# An antibody Fv against a bacterial DUF433 protein

An arginine stands out on this face of a bacterial DUF433 domain-containing protein: both chains of the starting antibody meet it, using a salt bridge, backbone hydrogen bonds and side-chain packing.

Target sequence: MKSNVIISDPQIMGGTPVFKGTRVPMQTLIDYLEAGSTIEEFLEGFPTVDRQQVIDFFEETKERFLANA

Starting antibody: VH: EVQLVESGGGLVQPGGSLRLSCAASGFTFRLHWMNWVRQAPGKGLEWVGEILIGRHSPTTHYAESVKGRFTISRDDSKNSLYLQMNSLKTEDTAVYYCARNLMEPIKKSDDDDDDDPWGQGTTVTVSS VL: DIVMTQTPLSLSVTPGQPASISCKSSQSLTFANGKTFLNWVLQKPGQSPQRLIYEASNRYSGVPDRFSGSGSGTDFTLKISRVEAEDVGVYYCMQYSNKATFGQGTKLEIK

The two are predicted to dock like this:
Amino acid sequence: MKSNVIISDPQIMGGTPVFKGTRVPMQTLIDYLEAGSTIEEFLEGFPTVDRQQVIDFFEETKERFLANA
Amino acid sequence: EVQLVESGGGLVQPGGSLRLSCAASGFTFRLHWMNWVRQAPGKGLEWVGEILIGRHSPTTHYAESVKGRFTISRDDSKNSLYLQMNSLKTEDTAVYYCARNLMEPIKKSDDDDDDDPWGQGTTVTVSS
Amino acid sequence: DIVMTQTPLSLSVTPGQPASISCKSSQSLTFANGKTFLNWVLQKPGQSPQRLIYEASNRYSGVPDRFSGSGSGTDFTLKISRVEAEDVGVYYCMQYSNKATFGQGTKLEIK
């Protein structure tokens, strides 16, 4: 569960996985995208998250899937 | 402009129930977290709870003083936030405010400086 | 639960003079990436609360320059460089890392 962009801290949102330095859950980005929203709309709604953090999240996810192949 | 209007307050006896509504306009409601905050007469502000976004049972969090008795819900198709209050106590007497993204700032832009999303409040009185 | 303690609870200020309000948290509000989950809110007489400061030191749009926030860890300060009549009201600090909690409020009056 080690990540450079997603962190779980019991003092933040009860330990829910959030973007580092925010209280915005990783699940919130997923919910936006599944509902047909854009990354731009997500960043407008949650401005404490940087665009680079979203990019880094997808790169980490991609690398994890590729490592398991 | 962003507008939040609370309603549904009134007089209720201890042990009773009441449902508050918050009508939202001027922003994309479904993309924002919402909060309830209350203020007892002559007292300070107290956070009641929050509801996140999501298509599948949005996550909610509650202050310990109301947990198990209050339920926050939202209807994104009606741009509405709700607070269902059960097993009311005299200590629940307060003005109840709704607020969007209580903690997070609205994205800065040049269009408008209307970034105060608190409503005017609705009064709940719990008394015999 | 994080307890927020404000001092003073009441403050009388001559117009044009500075004011300073302290807010202390029972545990650090500085987390990974150095972010600080602390806001300041003002409630003017007879009005709904309004936002002043986010992330300890950033003013919301429309908030005059005379308001400034500072601090980190457990110690935070709101300063008003020159108090005006419109600044009367109750000032609250609020932390929001997990569940939000408010300070008791500081009532500012003009003397």

All structures and outcomes here are computed predictions, with no experimental check behind them. Numbering runs sequentially along each chain, not by an antibody scheme, and antibody residues are marked heavy or light. The arginine is target Arg23. Each step alters the reference, the best design so far, and is compared with it.

## The heavy-chain edge

What does heavy R55F do in CDR-H2?

Result: The variant ranks about level with the start, which remains the reference. Heavy Arg55 hydrogen-bonds to the backbone of target Glu34 and lies against Ala35. Phenylalanine cannot form that bond and its placement is uncertain, suggesting that the arginine's contacts add little.

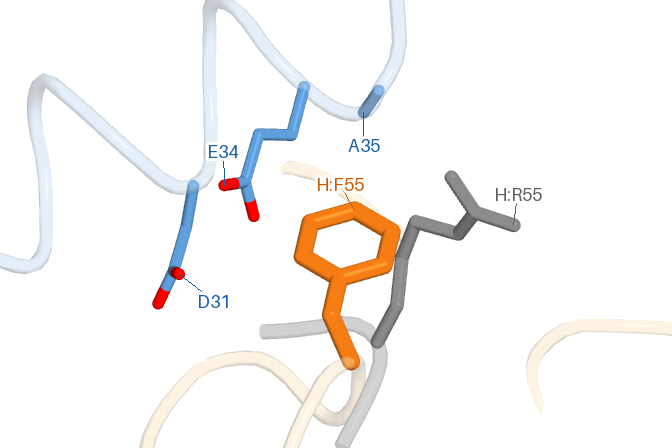
Heavy R55F is shown near target Asp31, Glu34 and Ala35, with the old side chain gray, the new one orange and target residues blue. In every panel, a dashed line is a polar contact in that particular model; a bond that most other predictions lack is treated as absent in the text.

How does heavy R30Y fare in CDR-H1?

Result: Predicted binding is essentially unchanged, and the reference stays. Heavy Arg30 donates a hydrogen bond to target Ser37, whereas tyrosine rests on target Ala35. Trading the polar contact for a nonpolar one appears to be an even exchange.

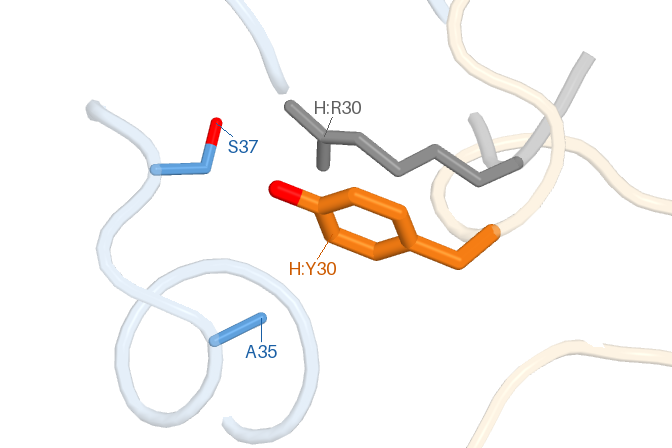
Heavy R30Y is shown with target Ala35 and Ser37.

## Around the target's arginine loop

What follows from light N33L in CDR-L1?

Result: This substitution is predicted to improve binding and is carried forward. Light Asn33 hydrogen-bonds to the backbone of target Lys20 and touches Gly21. Leucine gives up the bond but lies against both residues, perhaps benefiting from the nonpolar stretch of the lysine. Elsewhere, light Ser97 gains a bond to the target Gln11 backbone, while heavy Leu52 loses contact with target Met13.

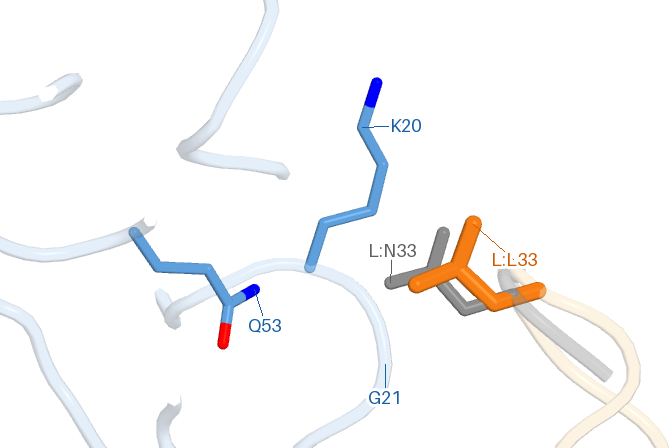
Light N33L is shown with target Lys20, Gly21 and Gln53.

Where does heavy M103F, in CDR-H3, place the design?

Result: It ranks far higher and becomes the reference. Both side chains lie against target Arg23, but an aromatic ring plausibly suits the flat, positively charged end of arginine better than a flexible methionine does. Heavy Glu104 also gains contact with target Thr48, including a hydrogen bond to its backbone.

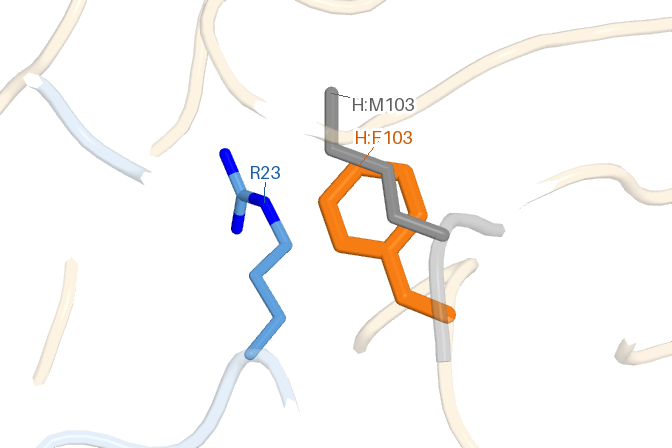
Heavy M103F is shown beside target Arg23.

## The patch around target Phe46

What happens when heavy W33F and heavy R55V come together?

Result: The pair is expected to enhance affinity, and both enter the reference. Heavy Phe33 keeps the tryptophan's contacts with target Pro25, Thr28 and Phe46. Heavy Val55 loses the arginine's hold on target Glu34 and only grazes Ala35. Heavy Ile53 gains contact with target Thr28, and light Ser97 and Asn98 add hydrogen bonds to target Arg23 and Pro10, though some other contacts lapse. Neither substitution can be credited alone.

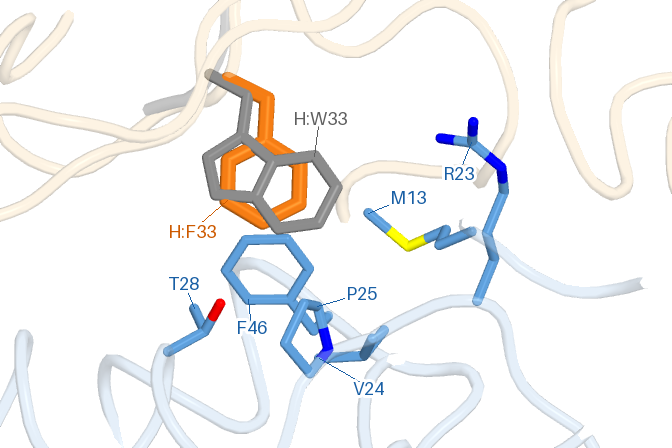
Heavy W33F is shown among target residues including Pro25, Thr28 and Phe46.

How does heavy F33I compare?

Result: The design ranks far lower, so phenylalanine stays. Its ring spans target Pro25, Thr28 and Phe46, while isoleucine reaches only Phe46. The smaller, branched side chain is still hydrophobic but apparently cannot cover the patch.

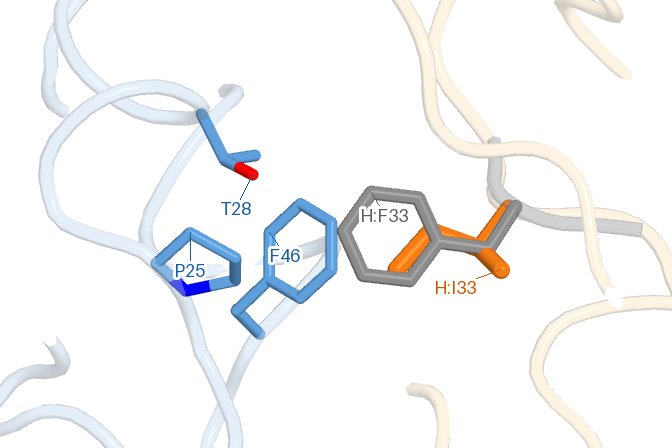
Heavy F33I is shown with target Pro25, Thr28 and Phe46.

## The light-chain loops and CDR-H3

What is the effect of light F31Y in CDR-L1?

Result: The ranking hardly moves, and the reference is kept. Light Phe31 and its tyrosine replacement both sit against target Ile12. The shared ring seems to do the work, with the hydroxyl tolerated but making no new contact.

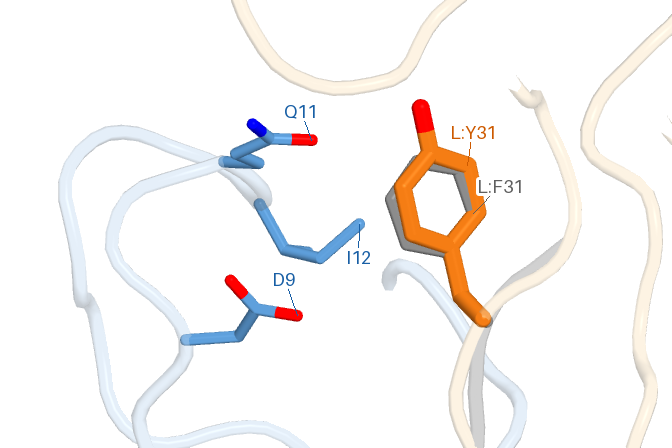
Light F31Y is shown with target Asp9, Gln11 and Ile12.

What does heavy F103M do in the present reference?

Result: Restoring methionine is predicted to impair binding, so heavy Phe103 remains. Either residue touches target Arg23, and light Phe37 now does too, but light Asn98 loses hydrogen bonds to the backbone of target Pro10, Gln11 and Met13. Both directions of this swap point to a preference for a ring beside the arginine.

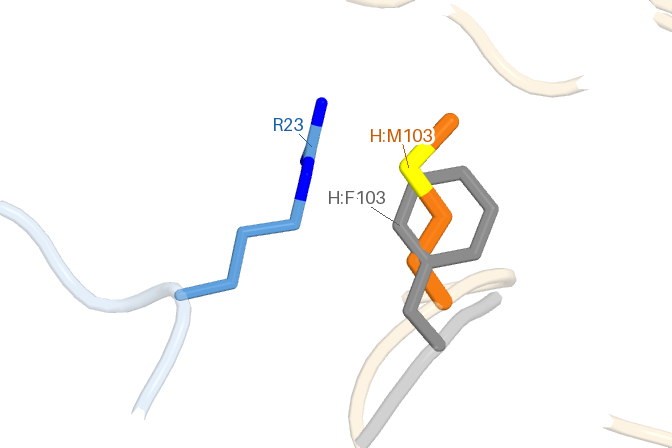
Heavy F103M is shown beside target Arg23.

How does CDR-L3 respond to light S97L?

Result: The variant ranks lower and is set aside. Light Ser97 hydrogen-bonds to the backbone of target Gln11 through its hydroxyl, and to target Met13 and Arg23 through its own backbone. Leucine keeps only the Met13 bond. Packing shifts nearby, with light Leu33 and Phe37 leaving target Gly21, and the contacts gained elsewhere apparently do not make up for a small polar side chain.

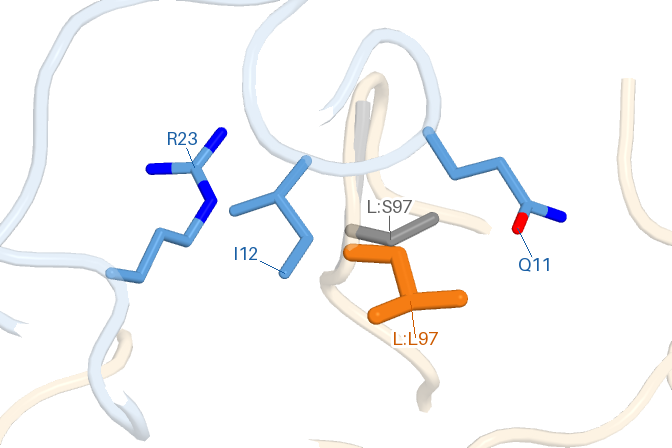
Light S97L is shown with target Gln11, Ile12 and Arg23.

What comes of light F31L?

Result: Affinity is expected to fall sharply, and the reference stands. Leucine still touches target Ile12, as phenylalanine does. However, the bonds from light Ser97 to target Arg23 and from light Asn98 to target Pro10 disappear, as does contact between heavy Pro105 and target Thr48. The ring may help position the surrounding interface.

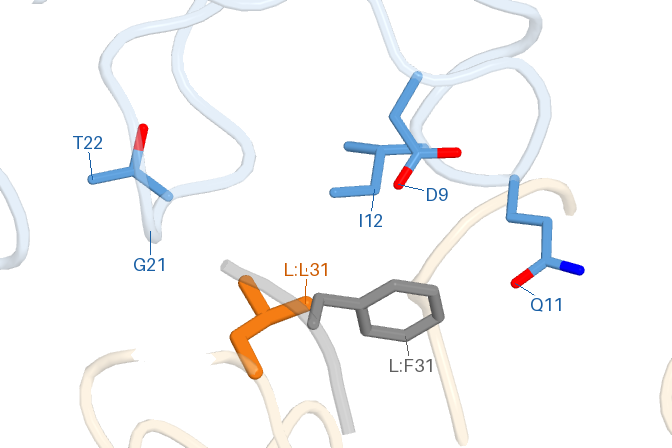
Light F31L is shown with target residues including Gln11, Ile12 and Thr22.

How do light L33W and light S97I fare together?

Result: They rank far lower, and neither is kept. Light Trp33 retains the leucine's contacts with target Lys20 and Gly21 and also reaches Ile7. Light Ile97 touches target Ile12 and keeps the backbone bond to Met13, but loses the serine's bonds to Gln11 and Arg23. That loss echoes light S97L, although the tryptophan's share of the outcome is unknown.

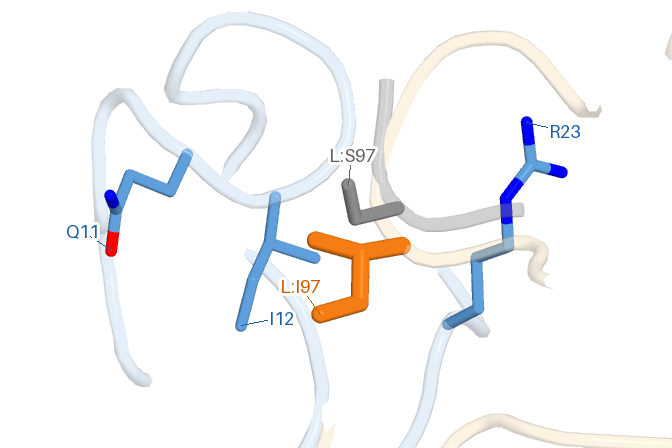
Light S97I is shown with target Gln11, Ile12 and Arg23.

What does heavy P105Q do in CDR-H3?

Result: It is expected to reduce affinity, so proline stays. Heavy Pro105 fits against target Pro47 and Thr48, whereas glutamine only brushes target Gly45, Phe46 and Pro47. Proline probably offers both a compact nonpolar surface and a restraint on the loop's shape.

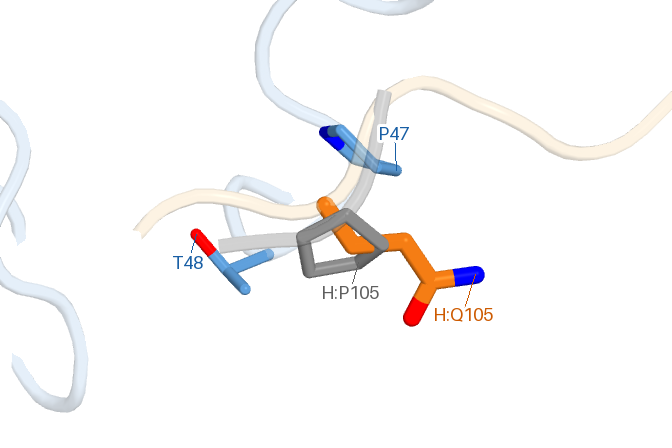
Heavy P105Q is shown with target Pro47 and Thr48.

Where does light F31I rank?

Result: It falls far below the reference and is dropped. Contact with target Ile12 persists, but light Asn98 loses a bond to the target Gln11 backbone. With tyrosine tolerated and both leucine and isoleucine costly, this position seems to need an aromatic shape as well as hydrophobicity.

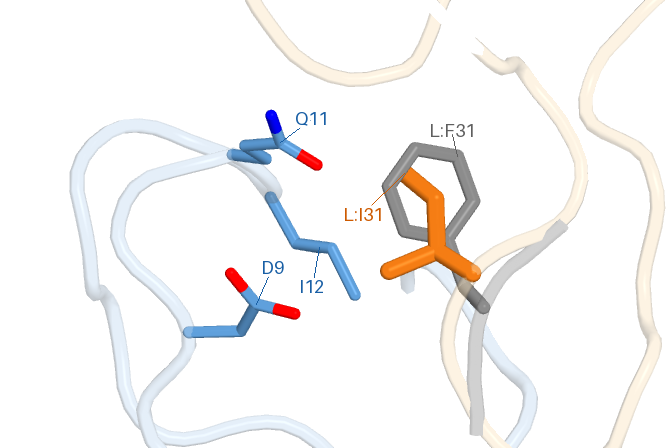
Light F31I is shown with target Asp9, Gln11 and Ile12.

## Across the heavy-chain face

What follows from heavy V55K in CDR-H2?

Result: Lysine ranks higher and joins the reference. Heavy Val55 only skims target Ala35, and lysine has no persistent target contact, so the local contacts do not explain the gain. Heavy Glu104 does recover its bond to the target Thr48 backbone. Attraction to nearby target Asp31 and Glu34 is conceivable, but the earlier tie between arginine and phenylalanine argues against charge alone.

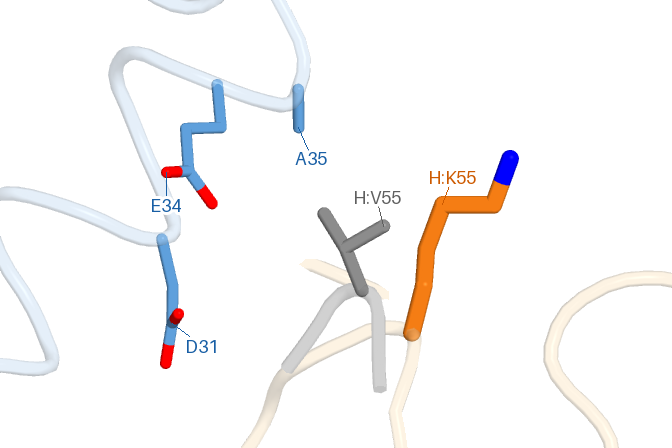
Heavy V55K is shown with target Asp31, Glu34 and Ala35.

How does heavy K107S, in CDR-H3, compare?

Result: Predicted binding holds steady, leaving the reference as it is. Heavy Lys107 lies along target Glu44 and Pro47, while serine makes no lasting contact. The lysine's contacts therefore appear dispensable.

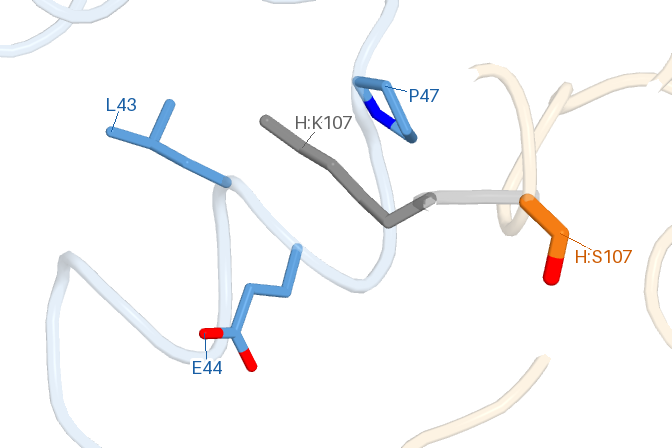
Heavy K107S is shown with target Leu43, Glu44 and Pro47.

What is the combined effect of heavy F33Y and heavy E104G?

Result: Together they are predicted to impair binding and are not adopted. Heavy Tyr33 keeps contact with target Thr28 and Phe46 and adds a hydrogen bond to Thr28, but leaves Pro25. Glycine removes heavy Glu104's packing against target Phe46, Pro47 and Thr48, along with its bonds to Thr48. That loss is a plausible cause, but the step does not separate the substitutions.

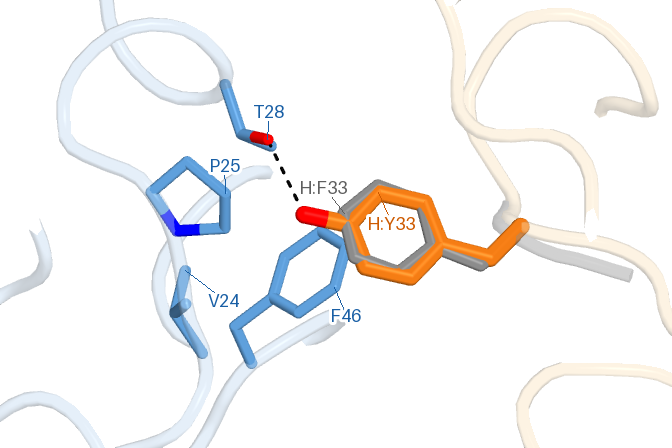
Heavy F33Y is shown with target Val24, Pro25, Thr28 and Phe46.

What happens with heavy L31Y plus heavy E50T?

Result: The design ranks far lower, and the reference is retained. Heavy Tyr31 still leans on target Tyr32 but lacks the hydrogen bond made by the leucine's backbone. In the framework, threonine cannot replace the salt bridge from heavy Glu50 to target Arg23. Heavy Glu104 and Pro105 also lose contacts. Removing the arginine's charge partner may be costly, though either substitution could contribute.

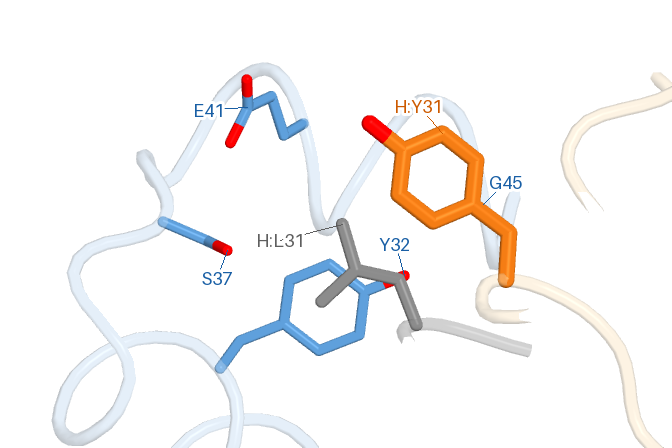
Heavy L31Y is shown with target Tyr32, Ser37, Glu41 and Gly45.

What does heavy N101F do in CDR-H3?

Result: It is expected to reduce affinity greatly, so asparagine stays. Heavy Asn101 makes only glancing contact with target Phe46. Phenylalanine settles against target Gly45, while heavy Glu104 loses its packing on target Thr48 and its bond to that backbone, and heavy Lys107 leaves target Glu44. The added bulk probably displaces the loop.

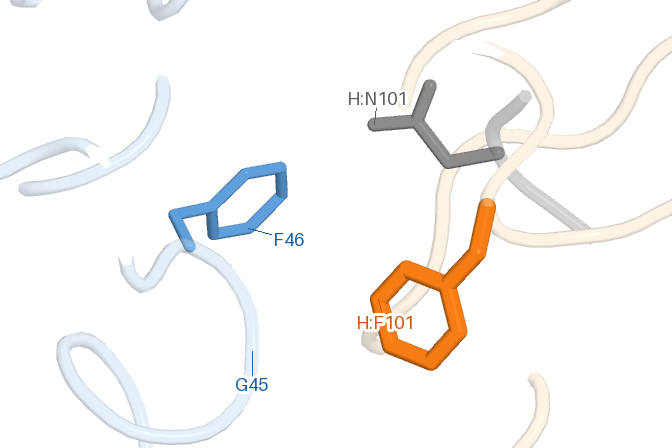
Heavy N101F is shown with target Gly45 and Phe46.

## The whole interface

The best design carries heavy W33F, R55K and M103F with light N33L. It ranks far higher than the start, and its interface is predicted with confidence.

Final antibody: VH: EVQLVESGGGLVQPGGSLRLSCAASGFTFRLHFMNWVRQAPGKGLEWVGEILIGKHSPTTHYAESVKGRFTISRDDSKNSLYLQMNSLKTEDTAVYYCARNLFEPIKKSDDDDDDDPWGQGTTVTVSS VL: DIVMTQTPLSLSVTPGQPASISCKSSQSLTFALGKTFLNWVLQKPGQSPQRLIYEASNRYSGVPDRFSGSGSGTDFTLKISRVEAEDVGVYYCMQYSNKATFGQGTKLEIK

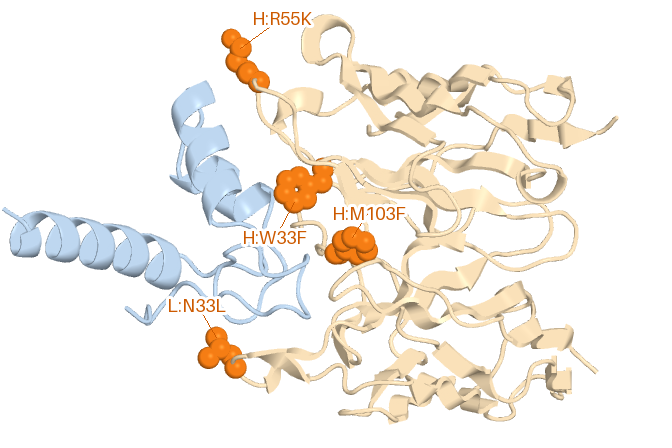
The final complex is shown with the target pale blue, the antibody pale orange and side chains that differ from the start as orange spheres.

The predictions favor surrounding target Arg23 with an aromatic ring at heavy 103, the acidic heavy Glu50, and backbone hydrogen bonds from light Tyr96, Ser97 and Asn98. They favor an aromatic at light 31 against target Ile12, leucine at light 33 against target Lys20 and Gly21, and a small polar serine at light 97. In the best model, heavy Phe33 covers target Pro25, Thr28 and Phe46, heavy Leu31 and Ile53 meet target Tyr32, and heavy Glu104 and Pro105 hold the loop around target Pro47. Support for heavy Leu31, Glu50 and Glu104 comes only from contacts and paired substitutions.

Heavy 30 and 107 tolerate the changes tried, and lysine outranks valine at heavy 55 for unclear reasons. The predictions disfavor branched aliphatic residues in place of the rings at light 31 and heavy 33, hydrophobic bulk at light 97 or heavy 101, and glutamine in place of heavy Pro105.